# Refining a minibinder against a plastocyanin-like domain

The target was a plastocyanin-like domain-containing protein from Janthinobacterium, possibly one domain of the full protein. The binder was a 93-residue minibinder.

Target sequence: MALAIAQRKIADKPLTVRIKQHDTITLDWTTDEIVNIHLHGYDQLLTVKPGETNAMRINAAVQGRFPVSAHGYGAQAEGKGKQHKHHRETPLMYLEVLPR

Starting binder sequence: PIPGAEPLFAYPFFSEELGADVQVWVLRKGDKKAIYVIVERDGEYKGFFLNWEDLQRLLKENEVPEDVLESVRAVLGEENIKEMEENIKELKR

Here is the predicted structure of the unmutated complex.
Amino acid sequence: MALAIAQRKIADKPLTVRIKQHDTITLDWTTDEIVNIHLHGYDQLLTVKPGETNAMRINAAVQGRFPVSAHGYGAQAEGKGKQHKHHRETPLMYLEVLPR
Amino acid sequence: PIPGAEPLFAYPFFSEELGADVQVWVLRKGDKKAIYVIVERDGEYKGFFLNWEDLQRLLKENEVPEDVLESVRAVLGEENIKEMEENIKELKR
């Protein structure tokens, strides 16, 4: 599934992607500026660079609702361990894993 | 989290109320299910079992969508909600 980050968002409001428990999904990320993203719960971390497609592969064993958030853009994304705690950014999207 | 427990459901969110990252889990050990909440602030983690009423209060105070609570109810089932305090004791063993 292709997901494009532009102007620090995928859409005007966070997109929800819904799958069933034990599905495997690949999210193919692109971006207009370098960004670090984090799928909370499944704890997938990914750096996405302009001009590249970076894949996030999830085997969804646990039901729930899991935000994908950005931990840094531009220069912050190029440095590791940047402060991303307690920020109030709206998640880029949610992964929702439903009962099968 | 708890040795011997299987996670069935998770809801990670940021709580502006607590100033912390929060994870709501439903855990199963044997045929018993309970609610376990992890709070992370400044790299420190604390975990608590919650009963049903405390979960409802936590989610309401943080304006968590009602469909999340309904999903937790569905994963738990009414028997586990009714027996939550006994289930907590069993999962702590």

The site centered on a target strand running from Gln63 to Pro67, with His40 and His86 contributed by loops. All structures and outcomes described here were computed, and none was measured in an experiment.

The binder's first strand lay alongside the target strand, joined to it by backbone hydrogen bonds from binder Leu8 and Ala10. Its second helix supplied a salt bridge to target Arg65. Each mutant was made from, and compared with, the best design so far, called the incumbent.

## 1. V68A

Binder Val68, in the second helix, only grazed target Arg65. Shortening it to alanine was predicted to be deleterious. Ala68 had no lasting target contact, and target Arg65 lost both its salt bridge to binder Asp67 and its backbone hydrogen bond to binder Ala10. Valine's branched side chain may have helped position the helix and strand.

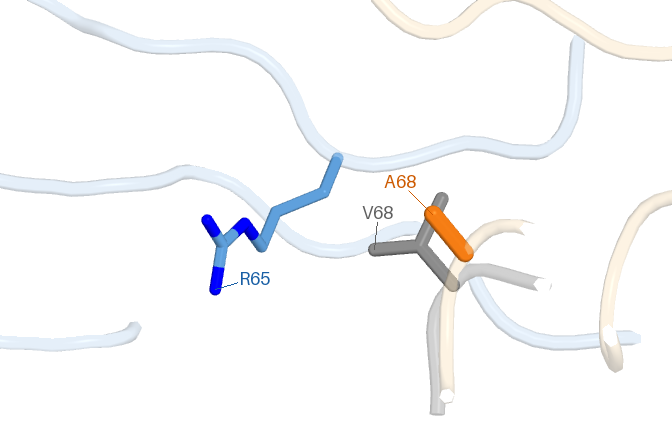
V68A beside target Arg65, with the old side chain in gray, the new one in orange and the target in blue. Each close-up shows one of several predicted models, with close polar atoms joined by dashes; a bond that most other predictions lack is treated as absent in the text.

## 2. P12L

Binder Pro12, in the first strand, rested against target His40, Phe66 and Pro67. Leucine here was predicted to be neutral and was not kept. Leu12 retained those neighbors and added a backbone hydrogen bond with target Arg65, while binder Trp25 reached target Gly41. The binder's Asp67 salt bridge disappeared, so gains and losses may have canceled.

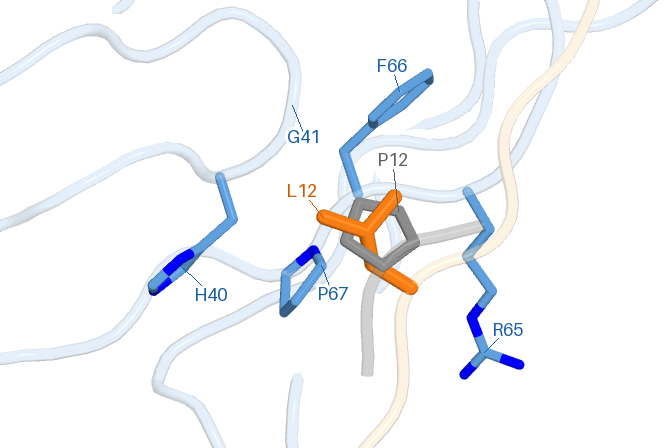
P12L among target His40, Gly41, Arg65, Phe66 and Pro67.

## 3. Y11W

Binder Tyr11, in the first strand, lay against target Arg65. With tryptophan in its place, predicted affinity fell sharply. The calculation found no reliable binding arrangement, so new contacts could not be assigned. Aromatic rings often pair well with arginine, but the larger indole may not have fitted here.

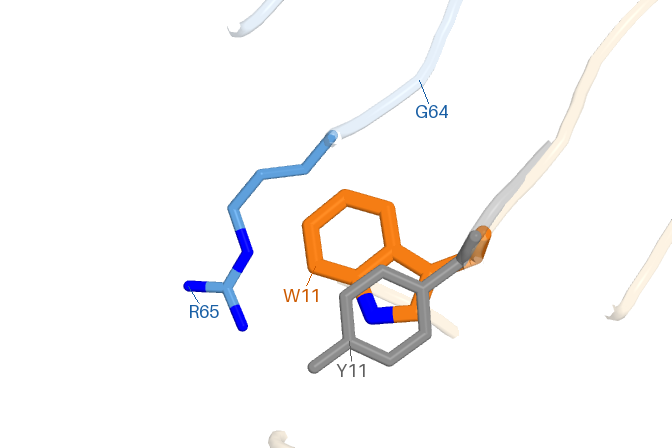
Y11W with target Gly64 and Arg65.

## 4. Y11D

Aspartate next replaced binder Tyr11, exchanging the ring beside target Arg65 for a negative charge. The calculation strongly disfavored this mutant and could not place it on the target with confidence. A charge complementary to arginine was apparently no substitute for tyrosine's broad packing surface.

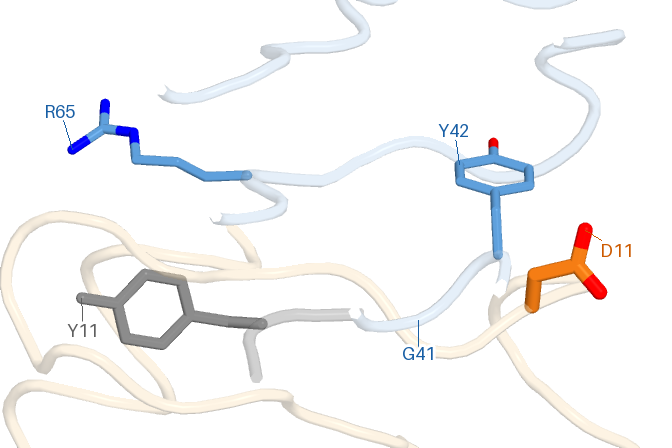
Y11D laid onto the incumbent's pose, with target Gly41, Tyr42 and Arg65.

## 5. Y11P

The same binder tyrosine, a packing partner of target Arg65, was changed to proline. This was predicted to destabilize the complex greatly, and the bound orientation was uncertain. Proline removes the aromatic ring and restricts the backbone, which could have distorted the pairing strand.

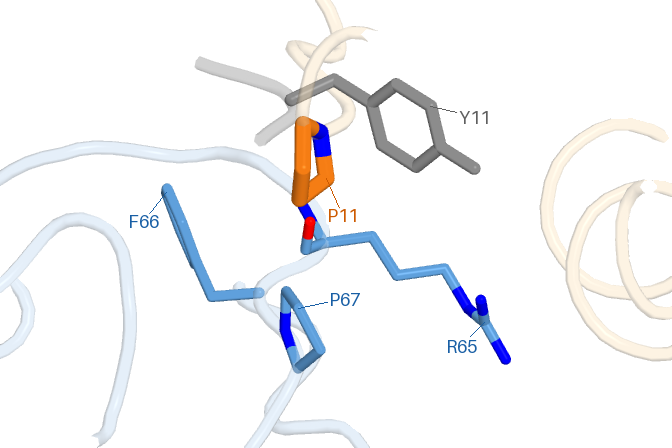
Y11P with target Arg65, Phe66 and Pro67.

## 6. Y11Q

Glutamine put a flexible, polar side chain where binder Tyr11 had met target Arg65. Predicted affinity was much lower. Gln11 still touched that arginine and hydrogen-bonded to its backbone, and binder Phe14 gained contact with target His87. However, binder Ala10 lost its backbone bond to target Arg65. Together, the substitutions suggested that tyrosine's particular size and flat shape supported the strand pairing.

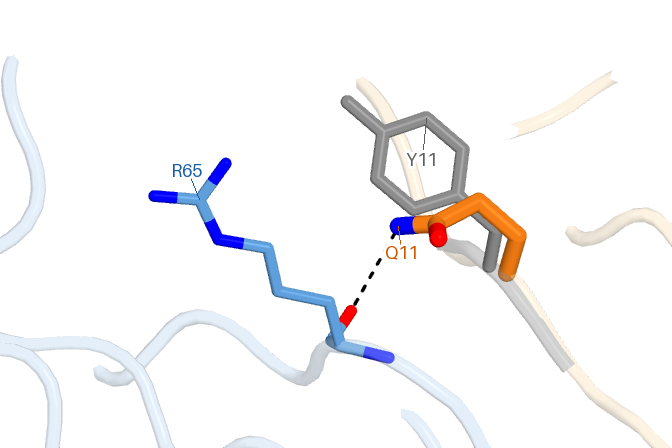
Y11Q beside target Arg65.

## 7. P65Y

Binder Pro65, in the loop before the second helix, made only glancing contact with target Arg65. Tyrosine at this position was disfavored by the calculation. It found no stable partner on the target, and target Arg65 lost its backbone bond to binder Ala10 and its salt bridge to binder Asp67. Proline's rigidity may have helped set the start of the helix.

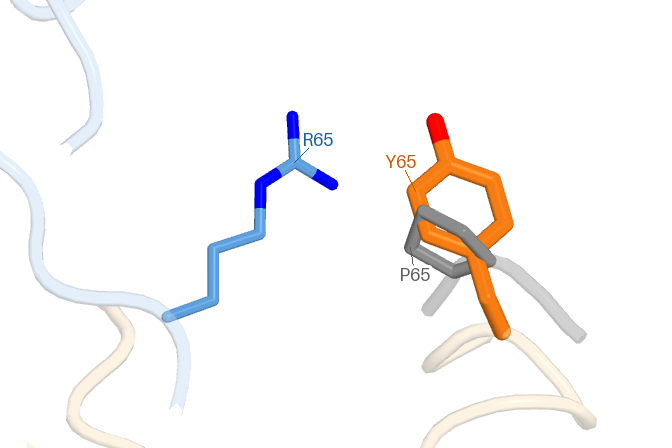
Binder mutation P65Y near target Arg65.

## 8. P65I

Isoleucine, a branched hydrophobic residue, replaced binder Pro65 where it brushed target Arg65. Predicted affinity fell steeply. Ile65 kept the faint contact, but the binder's Asp67 salt bridge was lost. These changes did not explain the size of the penalty, although both replacements were consistent with a loop shaped by proline.

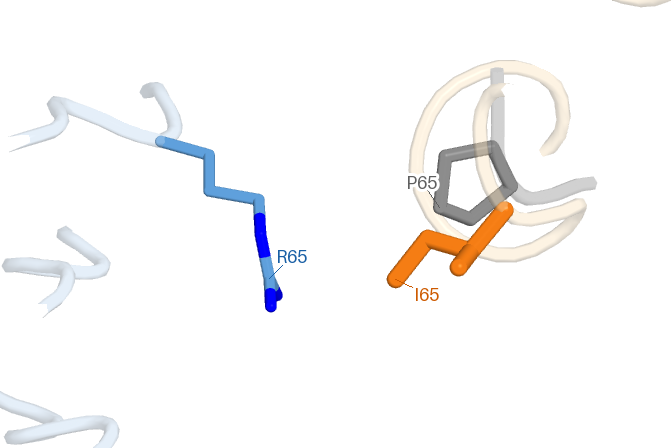
Binder mutation P65I near target Arg65.

## 9. D67G

Binder Asp67, in the second helix, formed the salt bridge with target Arg65 but also sat near the like charge of target Glu96. Mutation to glycine was predicted to destabilize the complex. Both the attraction and the repulsion vanished, as did the backbone bond between binder Ala10 and target Arg65. The lost bonds, perhaps with glycine's tendency to loosen helices, probably outweighed the relief from repulsion.

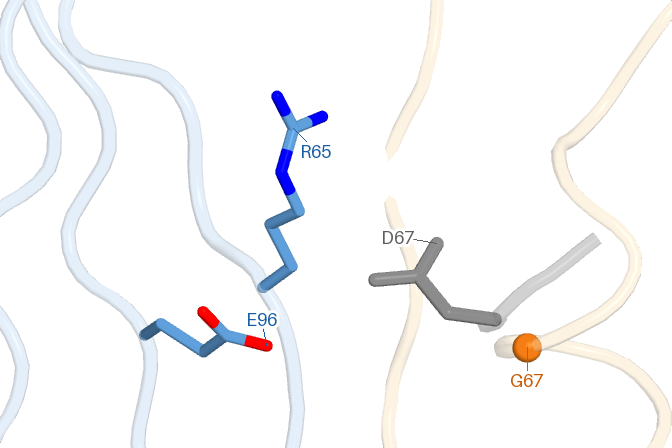
D67G with target Arg65 and Glu96.

## 10. R41M

Binder Arg41, in the third strand, had no persistent contact with the target. Methionine there was predicted to be beneficial, and this mutant became the incumbent. Met41 had no such contact either, so the interface offered no explanation. Removing a positive charge or changing the binder's internal packing might have helped indirectly.

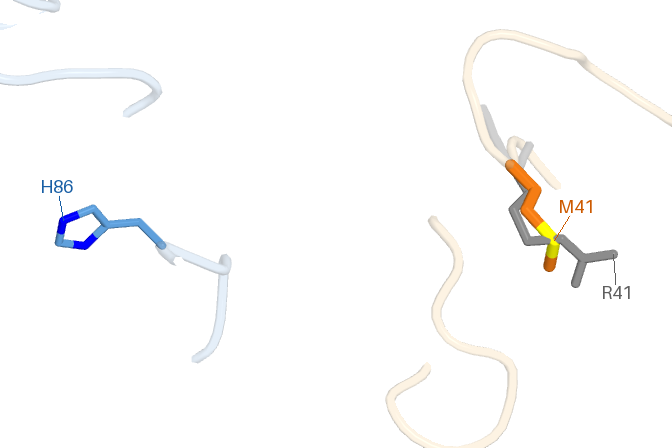
R41M with target His86.

## 11. L50F

Binder Leu50 occupied a loop and did not engage the target. Phenylalanine left predicted affinity about the same and was not carried forward. Phe50 did not engage the target either. The backbone bond between binder Leu8 and target Gln63 was lost, suggesting that this end of the pairing tolerated some loosening.

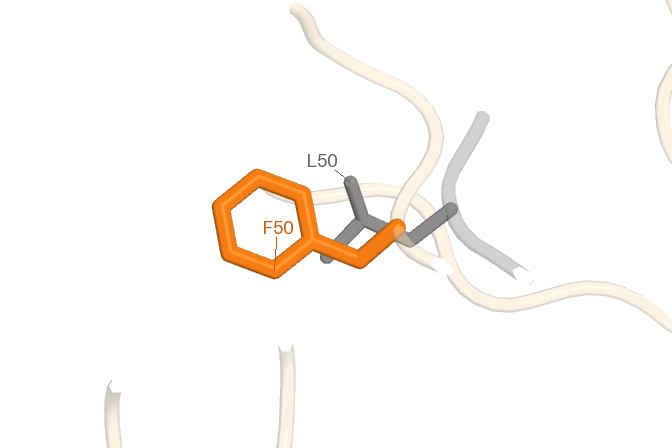
L50F, with no target residue close enough to be drawn.

## 12. A10D

Binder Ala10, in the first strand, made backbone hydrogen bonds with target Gln63 and Arg65 and nestled against target Phe66. Aspartate was predicted to be highly deleterious. No dependable model of the complex emerged. A larger, charged group probably fitted poorly against the hydrophobic ring, where it would have had to shed water.

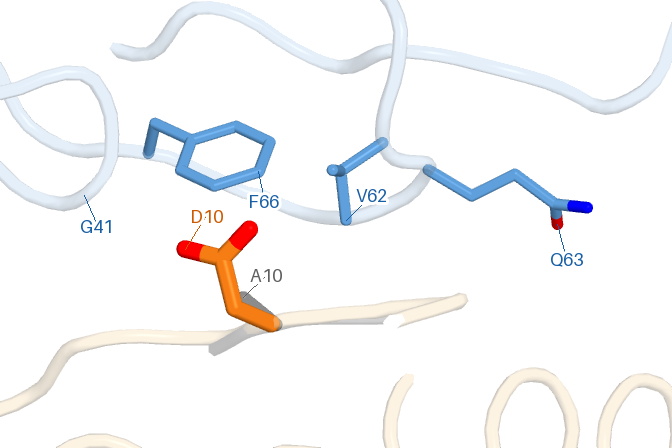
A10D laid onto the incumbent's pose, with target Gly41, Val62, Gln63 and Phe66.

## 13. F9Y

Binder Phe9, in the first strand, lay over target Gln63 and Gly64. With tyrosine, predicted affinity rose, making F9Y/R41M the incumbent. Tyr9 kept the same packing partners, while binder Leu8 lost its backbone bond to target Gln63. The added hydroxyl may have suited this polar patch, but no new contact accounted for the gain.

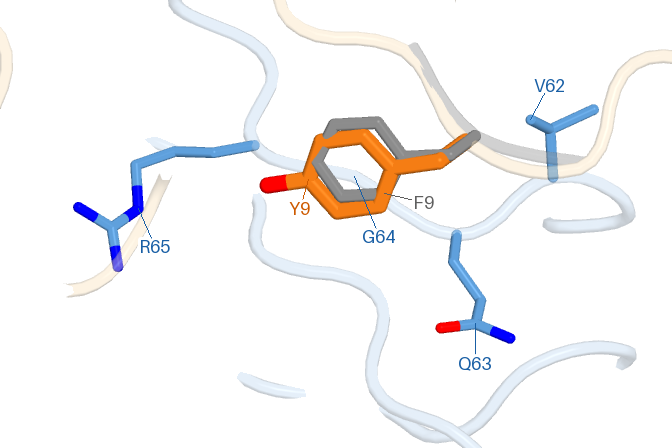
F9Y with target Val62, Gln63, Gly64 and Arg65.

## 14. P12F

Phenylalanine replaced binder Pro12, which had contacted target His40, Phe66 and Pro67. The mutation was predicted to stabilize the complex, and F9Y/P12F/R41M became the incumbent.

Phe12 kept those contacts, reached target Gly41, and used its backbone to hydrogen-bond with target Arg65, extending the strand pairing. Binder Asp21 gained packing and a salt bridge with target Arg88, and binder Leu8 regained its bond to target Gln63. Meanwhile, binder Asp67 and Val68 lost their contacts with target Arg65, and the aspartate was no longer near target Glu96. Phenylalanine likely combined two advantages: the backbone NH that proline lacks, and a ring broad enough to cover this largely aromatic patch.

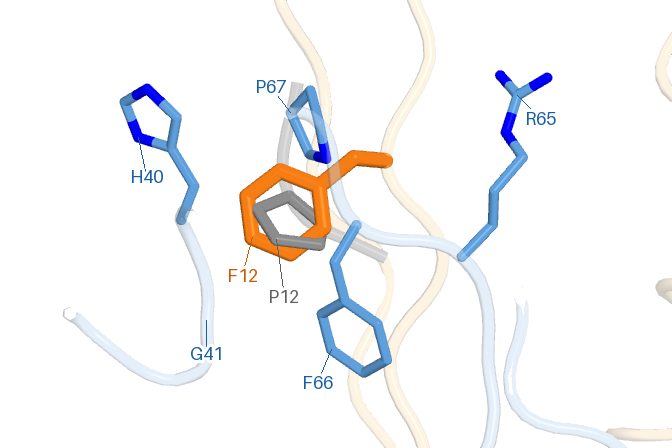
P12F among target His40, Gly41, Arg65, Phe66 and Pro67.

## 15. Q56K

Binder Gln56, in the first helix, had no regular partner on the target. Lysine was predicted to be neutral, so the incumbent stayed. Lys56 found no partner either, and its charge presumably lay too far from the interface to matter.

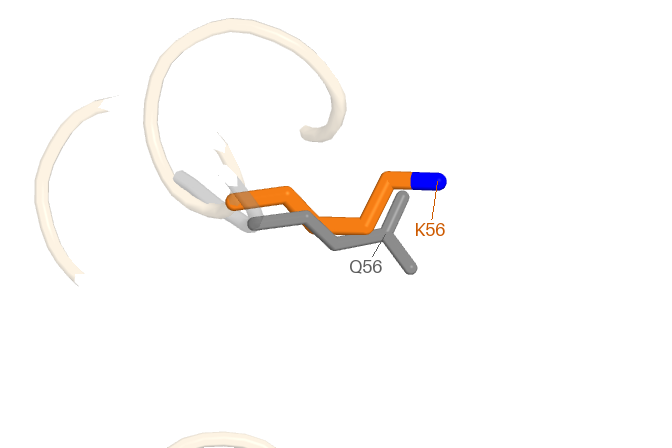
Q56K, with no target residue close enough to be drawn.

## 16. F12L

Binder Phe12 covered target His40, Gly41, Phe66 and Pro67. Changing it to leucine was strongly disfavored by the calculation. Leu12 kept the backbone pairing with target Arg65 but no longer reached target Gly41 or Phe66, and binder Asp21 stopped packing against target Arg88. Leucine had earlier only matched proline, in a different sequence background. Both results suggested that a backbone NH alone was insufficient and that the ring mattered.

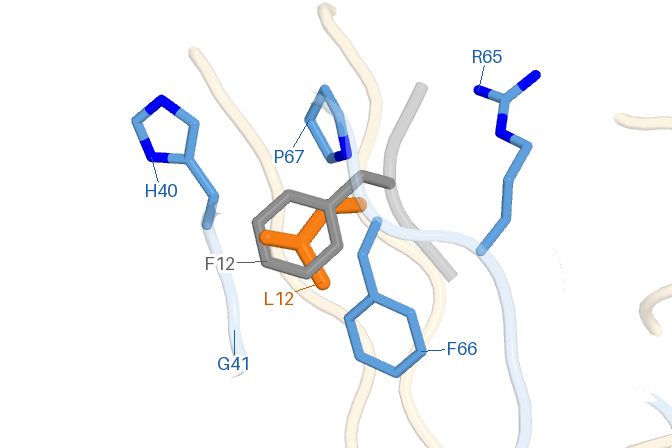
F12L among target His40, Gly41, Arg65, Phe66 and Pro67.

## 17. P1M

Binder Pro1, in the amino-terminal loop, made no sustained target contact. With methionine, predicted affinity was essentially unchanged, and the mutation was not kept. Met1 also stayed out of the interface, which probably explained the indifference.

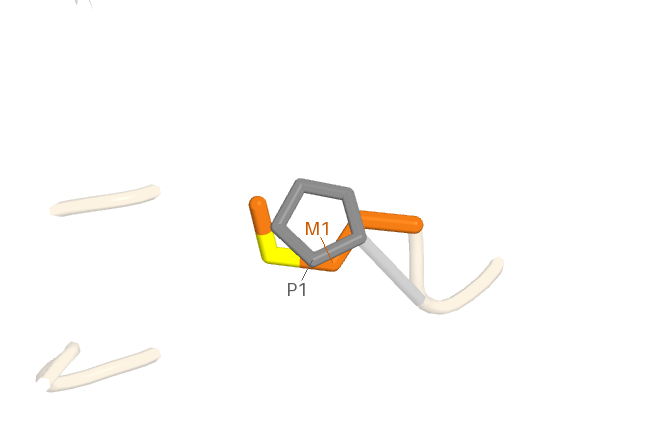
P1M, with no target residue close enough to be drawn.

## The resulting design

The best design was F9Y/P12F/R41M. Its predicted affinity was far higher than that of the starting binder, and its interface was modeled with confidence.

Final binder sequence: PIPGAEPLYAYFFFSEELGADVQVWVLRKGDKKAIYVIVEMDGEYKGFFLNWEDLQRLLKENEVPEDVLESVRAVLGEENIKEMEENIKELKR

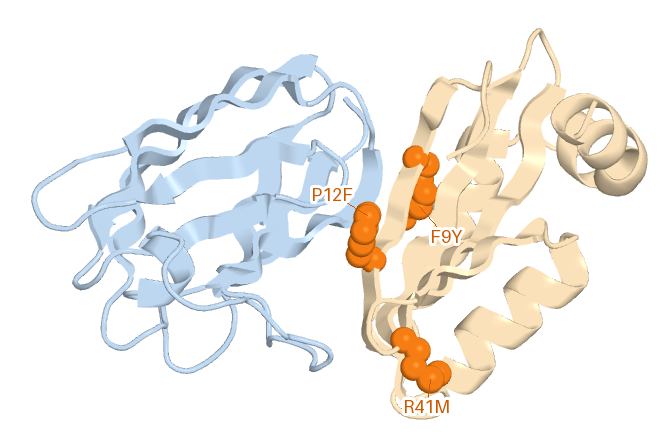
The whole final complex, with the target in pale blue, the binder in pale orange and the side chains changed by F9Y/P12F/R41M as orange spheres.

## What this target wants from a binder

The predictions favored a binder strand paired with target Gln63 through Arg65, held by backbone hydrogen bonds at binder positions 8, 10 and 12. Along that strand they preferred tyrosine at 9 over target Gln63 and Gly64, a small alanine at 10 against target Phe66, and tyrosine at 11 against target Arg65. At 12 they favored phenylalanine, whose ring spanned target His40, Gly41, Phe66 and Pro67.

Around this core in the final model, binder Pro7 met target Val62, binder Trp25 met target Gly41, and binder Phe14 and the acidic Asp21 engaged target Arg88, although none of these positions was varied. Methionine was preferred to arginine at binder position 41 for reasons the contacts did not reveal. The binder's Asp67 salt bridge appeared dispensable when other contacts replaced it.

The predictions argued against aspartate at binder position 10, every tested replacement of Tyr11, and leucine in place of Phe12. In the starting binder, they also disfavored replacing Pro65 or trimming Asp67 or Val68. Every mutant seen to lose the backbone bond between binder Ala10 and target Arg65 had lower predicted affinity, so the calculations favored keeping the center of the strand pairing intact.